User: The target is 3-deoxy-manno-octulosonate cytidylyltransferase from Thermodesulfobacteriota.

Target sequence: MSNFPECHGIIPARYESSRFPGKPLAEIMGKPMFWHVHDRASRCPHLKSVTLATDDVRIREAAEAHGVPVVMTSAVHRSGTDRVLEAARTLGLDNDAVVVNIQGDEPCLEPAMLTDLLTPFASPRVRVATLATAMGYEDAQSPDRVKVVRAANGRALYFSRALVPHDRDEKVHGFLLHIGLYAFRMEALQRFGELDPSPLEQREKLEQLRLLEDGIDIYVTETTHTCHGVDRPEDLEKAKQILENT

Starting nanobody, numbered sequentially along the chain: QVQLVESGGGLVQTGDSLRLSCAASGRTFSPFAMGWFRQAPGKERELVAAIIGKAGITYYADFAKGRFTISRDNAKNMLYLRMSSLKPEDTAVYYCAAGKFLTYLNPPSKYDYWGQGTQVTVSS

Modelled complex:
């Protein structure tokens, strides 16, 4: 067996949503959205398990009906990350096991993105990993799109809604769009859950800055894959079209 | 390298209880998941119950809920299935299974190791 750590995917799913109540249960091609996320994640050969984490009995019962492993978690969690930590503890994962926080609204998740995310953990020094993809100058100017700048070895230097890095020569290239998919060693996930919101996190509205301010490095892998999330009911048709073609 | 051996099957009457045991051997084996499957004549093998992770989270097929209990003794490397309120439709060969990984609970193909099975027959 290689020295690669045990990797586990956890999909937080809650019923409540302002834009799309019951979103995890919304059906696409006869299956709930959470099922599609689970199925896509399960195709990644590096994941030893993929488990749904929910606070809602309707979601648990649907998961059980589809043979999807599910863990009940507290209703009072304020973030998907806290829900993932509780689920990982309930599963009894070791401190150096790697946990992937898999967004429950990504039914078109590419399994290869999970491979890209997990590859850095071959190094014992990597505690937290995330992804980025190349983006153009016009898109990089939007504060709704998060930019990441990184060192040559992949370590994130900063994340910002501002246009970074500055291109003094105005060649307008080399921008990286952050993709909000994360993997943590269990010990780092526990540390993240213990930390209070940091000043930069609050200013940028970027939770990962809490980690950087605590001196926890985040390694960023560039991926060529893109995300096609579901935020509103009308997004379901686009997701169906993508799934039909894969 | 891993051996699973079931015991405890037999002929019982409707309404009876029965406890199945599965002994696991193999020094380097640490399965993420274990489970019980059953196969009636002419039917496909189906999940009865599973137990996953170090904390032992359990899952039951609908027909088993409220009647069957899966449990595990890690010190003895034993898996158990306690069956109560048995019905003739519970008649089947019962198999112990284990998996290094587990993404789906139900498909037999997701489990890497299998016992030879033990017959349970429930007469009316």
């Amino acid at each position: 067996m290689s020295n690669f750590p045990e990797c586990h995917g956890i999909i937080p799913a809650r019923y409540e949503s302002s834009r799309f109540p019951g979103k995890p249960l919304a059906e696409i091609m006869g299956k709930p959205m959470f099922w599609h996320v689970h199925d896509r994640a399960s195709r990644c050969p590096h994941l030893k398990s993929v488990t749904l984490a929910t606070d809602d009995v309707r979601i648990r019962e649907a998961a059980e009906a589809h043979g999807v492993p599910v863990v009940m978690t507290s209703a009072v969690h304020r973030s998907g990350t806290d829900r993932v930590l509780e689920a990982a503890r309930t599963l009894g994962l070791d401190n150096d096991a790697v946990v992937v926080n898999i967004q429950g609204d990504e039914p078109c998740l590419e399994p290869a993105m999970l491979t890209d995310l997990l590859t850095p953990f071959a190094s014992p020094r990597v505690r937290v990993a995330t992804l980025a993809t190349a983006m153009g100058y016009e898109d990089a100017q939007s504060p709704d799109r998060v930019k990441v700048v990184r060192a040559a070895n992949g370590r994130a230097l900063y994340f910002s809604r501002a246009l970074v890095p500055h291109d003094r020569d105005e060649k307008v290239h080399g921008f990286l769009l952050h993709i909000g998919l994360y993997a943590f060693r269990m010990e780092a996930l526990q540390r993240f859950g213990e930390l209070d919101p940091s000043p930069l996190e609050q200013r940028e509205k970027l939770e990962q800055l809490r980690l950087l301010e605590d001196g926890i490095d985040i390694y960023v892998t560039e991926t060529t894959h893109t995300c096609h999330g579901v935020d509103r009911p009308e997004d379901l048709e686009k997701a169906k079209q993508i799934l039909e073609n894969t | 390298q891993v051996q699973l051996v079931e015991s405890g099957g037999g002929l019982v009457q409707t309404g009876d209880s029965l406890r199945l045991s599965c002994a696991a051997s193999g020094r380097t084996f640490s399965p993420f998941a274990m489970g019980w499957f059953r196969q009636a004549p002419g039917k496909e093998r189906e999940l009865v119950a599973a137990i996953i992770g170090k904390a032992g989270i359990t899952y039951y097929a609908d027909f088993a809920k409220g009647r069957f209990t899966i449990s595990r003794d890690n010190a003895k490397n034993m898996l158990y299935l306690r069956m109560s309120s048995l019905k003739p439709e519970d008649t089947a060969v019962y198999y112990c299974a284990a998996g290094k990984f587990l993404t789906y609970l139900n498909p037999p193909s997701k489990y890497d190791y299998w016992g030879q099975g033990t017959q349970v027959t429930v007469s009316s």

Advisor: All structures and binding outcomes here are computer predictions based on a model's scoring of the interface, not measurements.

User: The binder's N106, in CDR3, just grazes target G67. What does N106S do?

Advisor: Predicted affinity decreases sharply, and the model cannot place the binder reliably. So faint a contact does not explain this; asparagine may help shape the loop.

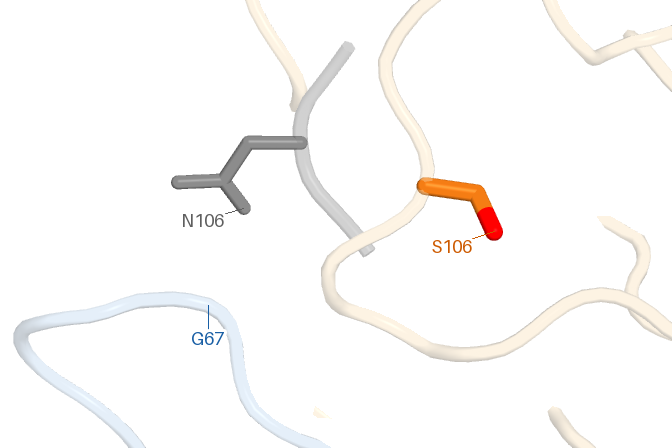
N106S laid onto the earlier pose near target G67, with the old side chain gray, the new one orange and target residues blue. Throughout, dashed lines are the polar contacts of just the one model drawn; a bond that most other predictions lack is treated as absent in the text.

User: Binder Y104 rests against target H38 and D39 and hydrogen-bonds to D39. What about Y104Q?

Advisor: This variant is inferior to the starting design by the score. Glutamine only brushes target H38, D39 and G67, the hydrogen bond disappears, and binder I57 leaves target L91. Covering this helix probably takes tyrosine's broad ring and hydroxyl.

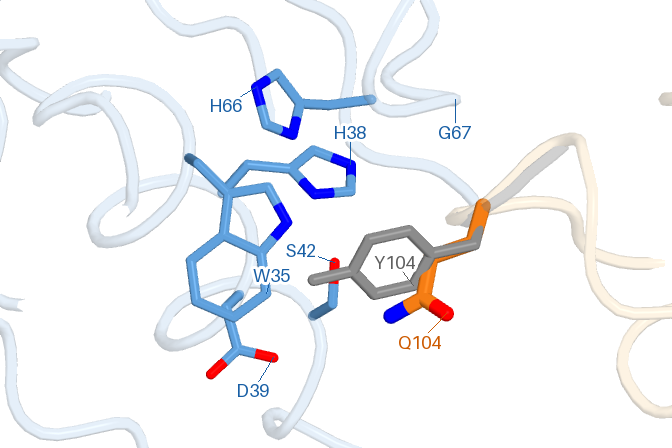
Y104Q with target W35, H38, D39 and S42.

User: Binder L105 lies against target G67 and P69, with a backbone hydrogen bond to G67. How does L105Q fare?

Advisor: Predicted affinity is much lower, with no dependable binding pose. Glutamine could make the same backbone bond, so the likelier problem is a polar side chain on a nonpolar patch.

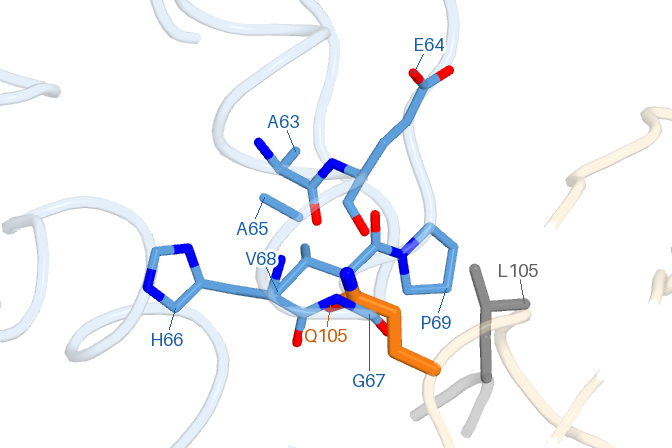
L105Q laid onto the earlier pose beside target E64, G67, V68 and P69.

User: In the binder, I57 of CDR2 contacts target T90 and L91, while L102 bonds backbone to backbone with target K48. What happens with I57M/L102W?

Advisor: The calculation strongly disfavors the pair and gives no trustworthy pose. Bulky tryptophan might disrupt the backbone pairing, but methionine's effect cannot be separated from it.

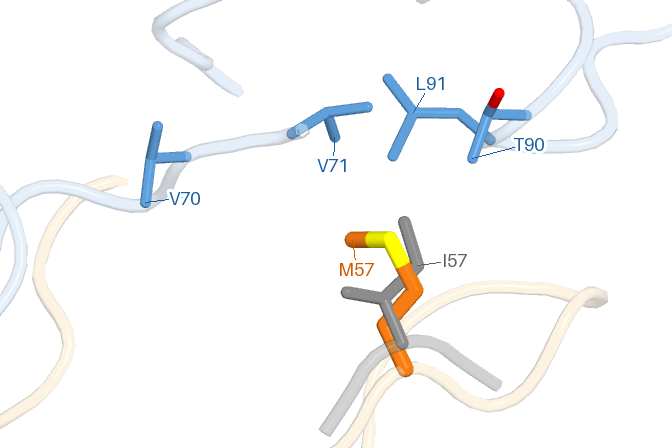
I57M with target V70, V71, T90 and L91.

User: What about F101G/L102I/Y104V/L105H? Binder F101 leans on target K48, L102 bonds to that residue's backbone, Y104 covers H38 and D39, and L105 covers G67 and P69.

Advisor: It is far inferior by the score, and its placement is uncertain. Removing the aromatic rings at 101 and 104 while making 105 more polar plausibly strips away much of CDR3's packing, though no single substitution can be blamed.

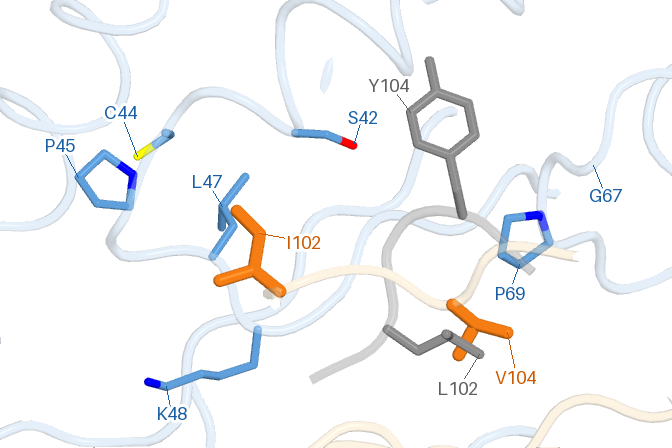
Y104V and L102I with target S42, L47, K48, G67 and P69.

User: And Y104V/N106I, replacing the binder's tyrosine on target H38 and D39 and its asparagine near G67?

Advisor: Predicted affinity falls steeply, again without a reliable pose. Valine cannot supply tyrosine's hydrogen bond, and both positions have already proved sensitive alone, so either substitution could contribute.

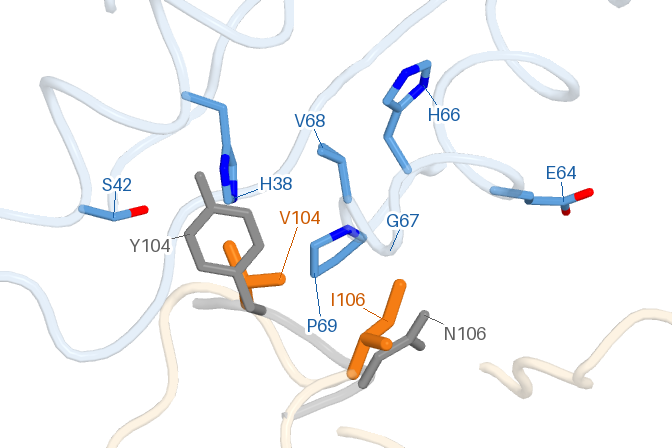
Y104V and N106I laid onto the earlier pose near target H38, S42 and G67.

User: Binder P107 has no consistent contact with the target. What does P107R give?

Advisor: Predicted affinity increases, making this the running best. Arginine only skims target W35, and binder T103 loses its packing on target S49. These contacts hardly explain the gain; replacing proline may let the loop settle differently.

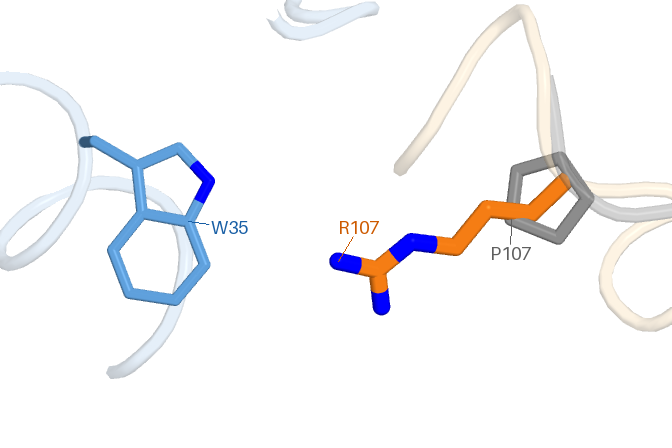
P107R with target W35.

User: In this design, binder I57 touches target V71 and T90, and binder F101 touches target L47 and K48. How does I57V/F101K compare?

Advisor: The calculation favors it, and both substitutions join the running best. V57 sits on target T90 and L91. K101 still lies along target K48 and hydrogen-bonds to the backbone of C44 and L47. New backbone bonds also link binder A55 to target L91 and binder L102 to target V50. Lysine's reach to backbone carbonyls may help, but valine could share the credit.

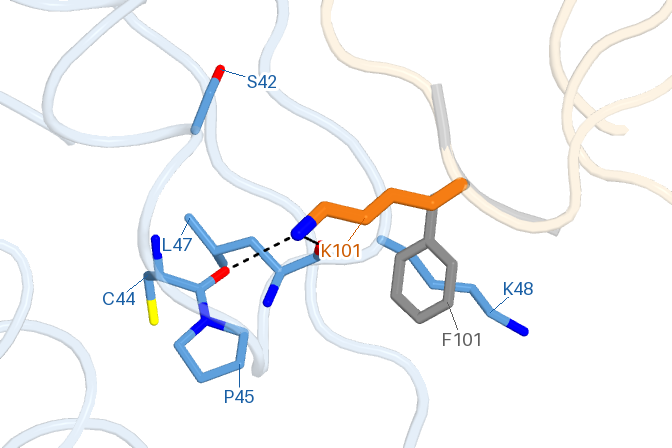
F101K with target C44, P45, L47 and K48.

User: Binder N106 now packs against target G67. What does N106S do in this setting?

Advisor: Predicted affinity is lower than for the running best. Serine makes only slight contact with G67, and binder K101 loses its bond to target C44. Serine is disfavored in both settings, consistent with asparagine supporting the loop's fit.

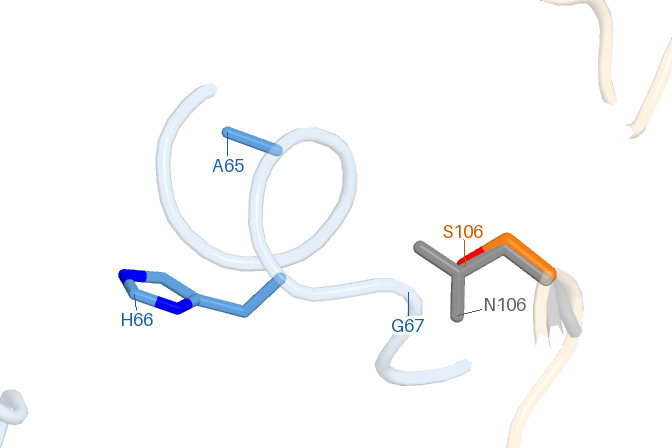
N106S with target A65, H66 and G67.

User: Consider V57K/G99S/T103I/L105N. Binder V57 contacts target T90 and L91, and G99 has no regular partner. Binder T103 touches target S42 and bonds through its backbone to H38, while L105 sits on G67 and P69.

Advisor: The variant is heavily disfavored by the calculation, which finds no convincing pose. L105N echoes the polar L105Q, and V57K brings charge beside a leucine, but these remain suspects only.

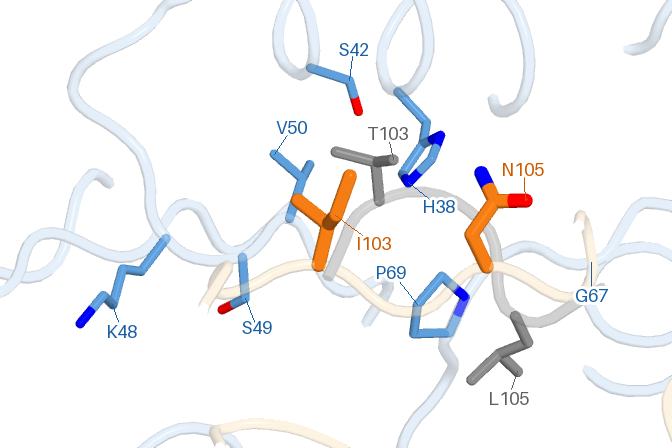
T103I and L105N laid onto the earlier pose near target H38, S42, G67 and P69.

User: Binder K110 makes no lasting target contact. What about K110L?

Advisor: Predicted affinity is essentially unchanged, so the running best stays. Leucine also has no steady partner, which probably explains the tolerance, although the bonds from binder K101 to target C44 and binder L102 to target V50 drop out.

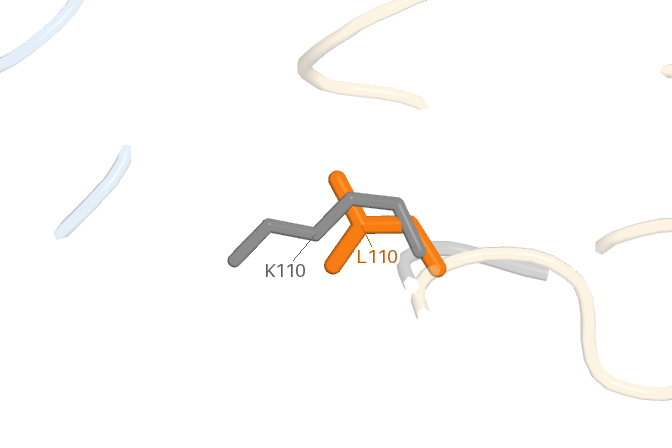
K110L, with no target residue near enough to be drawn.

User: How does G53K/A55I/K100V/N106D do? Binder G53 grazes target L91, A55 bonds to L91's backbone, K100 grazes target K48, and N106 rests on target G67.

Advisor: Predicted affinity is far lower. K53 finds no steady partner, I55 packs against target T90 and L91, and V100 and D106 keep their predecessors' contacts. Binder K54 and position 55 lose their backbone bonds to target L91, and binder K101 trades its bonds to target C44 and L47 for P45. Larger CDR2 side chains or the new charge at 106 may be responsible, but the contacts do not settle it.

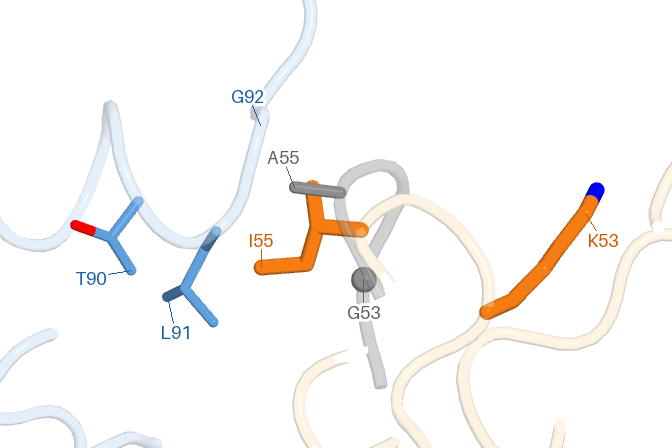
A55I and G53K with target T90, L91 and G92.

User: What of F29S/G99A/L105F/K110L? Binder F29, G99 and K110 have no steady target contacts, and L105 lies on target G67 and P69, backbone-bonded to G67.

Advisor: This variant is superior by the score and becomes the running best. F105 keeps the backbone bond and spreads across target E64, G67, V68 and P69, while the other new residues make no steady contact. Binder Y104 gains packing on target D39, and binder K101 bonds to target P45. Binder A55 now packs on target L91, though I52's contact and the K54 and A55 backbone bonds there are lost. The wider nonpolar surface at 105 is a plausible cause, but it is not tested alone.

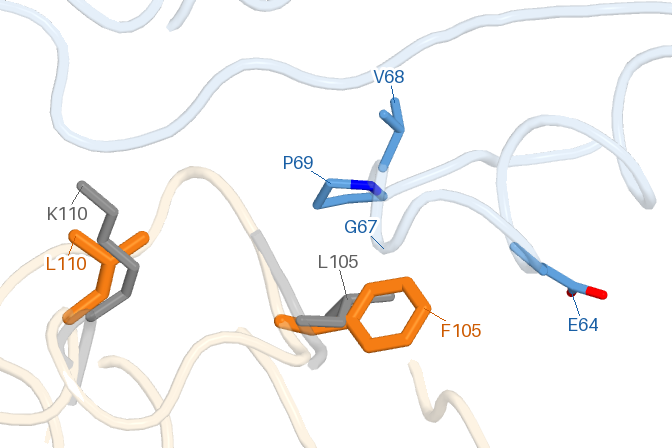
L105F and K110L, with target E64, G67, V68 and P69.

User: Binder K101 bonds to target P45's backbone and lies along K48; binder T103 bonds to target H38 and touches S42. What does K101F/T103F do?

Advisor: Predicted affinity decreases, so neither substitution is kept. F103 retains the H38 bond and touches target S42, L47, K48, S49 and V50, while F101 keeps K48 but cannot bond to P45. Among other shifts, binder F32, A55 and Y104 lose packing on target K48, L91 and D39, respectively. The lost lysine bond or crowding by F103 may outweigh the added contact.

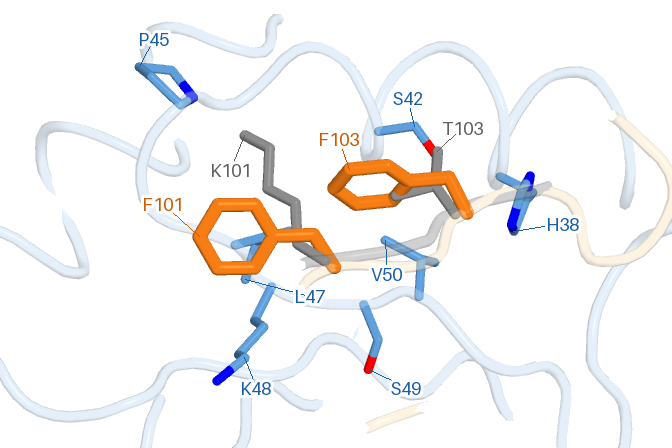
T103F and K101F with target H38, S42, P45, K48 and V50.

User: Which design is best overall, and what does this target want?

Advisor: The best carries F29S/I57V/G99A/F101K/L105F/P107R/K110L. Its predicted affinity is far higher than the starting design's, and its interface is modelled with confidence.

Final sequence: QVQLVESGGGLVQTGDSLRLSCAASGRTSSPFAMGWFRQAPGKERELVAAIIGKAGVTYYADFAKGRFTISRDNAKNMLYLRMSSLKPEDTAVYYCAAAKKLTYFNRPSLYDYWGQGTQVTVSS

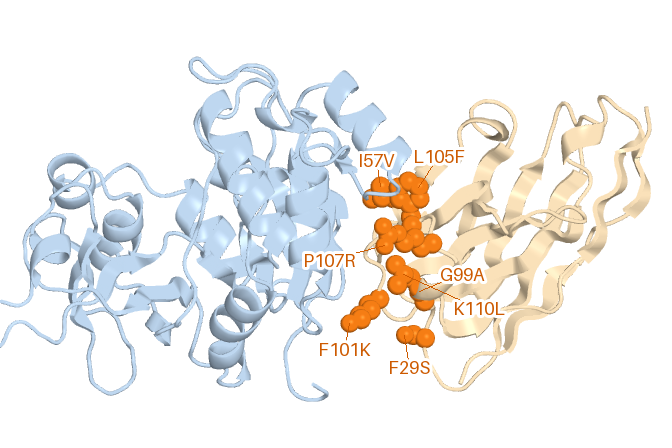
The final complex, with the target pale blue, the binder pale orange and side chains that differ from the start as orange spheres.

The predictions favor an interface centered on binder CDR3. They prefer tyrosine at 104, against target W35, H38, D39 and V68 with a hydrogen bond to D39, and a large nonpolar residue at 105, over target E64 and G67 through P69. Asparagine is preferred at 106 and arginine over proline at 107, for less obvious reasons. Lysine at 101 appears to suit the target backbone around P45, while binder L102 and T103 supply backbone bonds to target K48 and H38.

Around this core, binder F32 packs on target H8, K48 and S49, binder Y59 on target P69 and V70, and binder A55 on target L91. Binder K54 and K65 form salt bridges with target D94 and E64, respectively. Of these supporting residues, only A55 is ever varied.

The predictions argue against glutamine at 104 or 105 and serine at 106. Extra bulk at 53, 55, 102 or 103 also looks risky, though that evidence comes only from combined substitutions.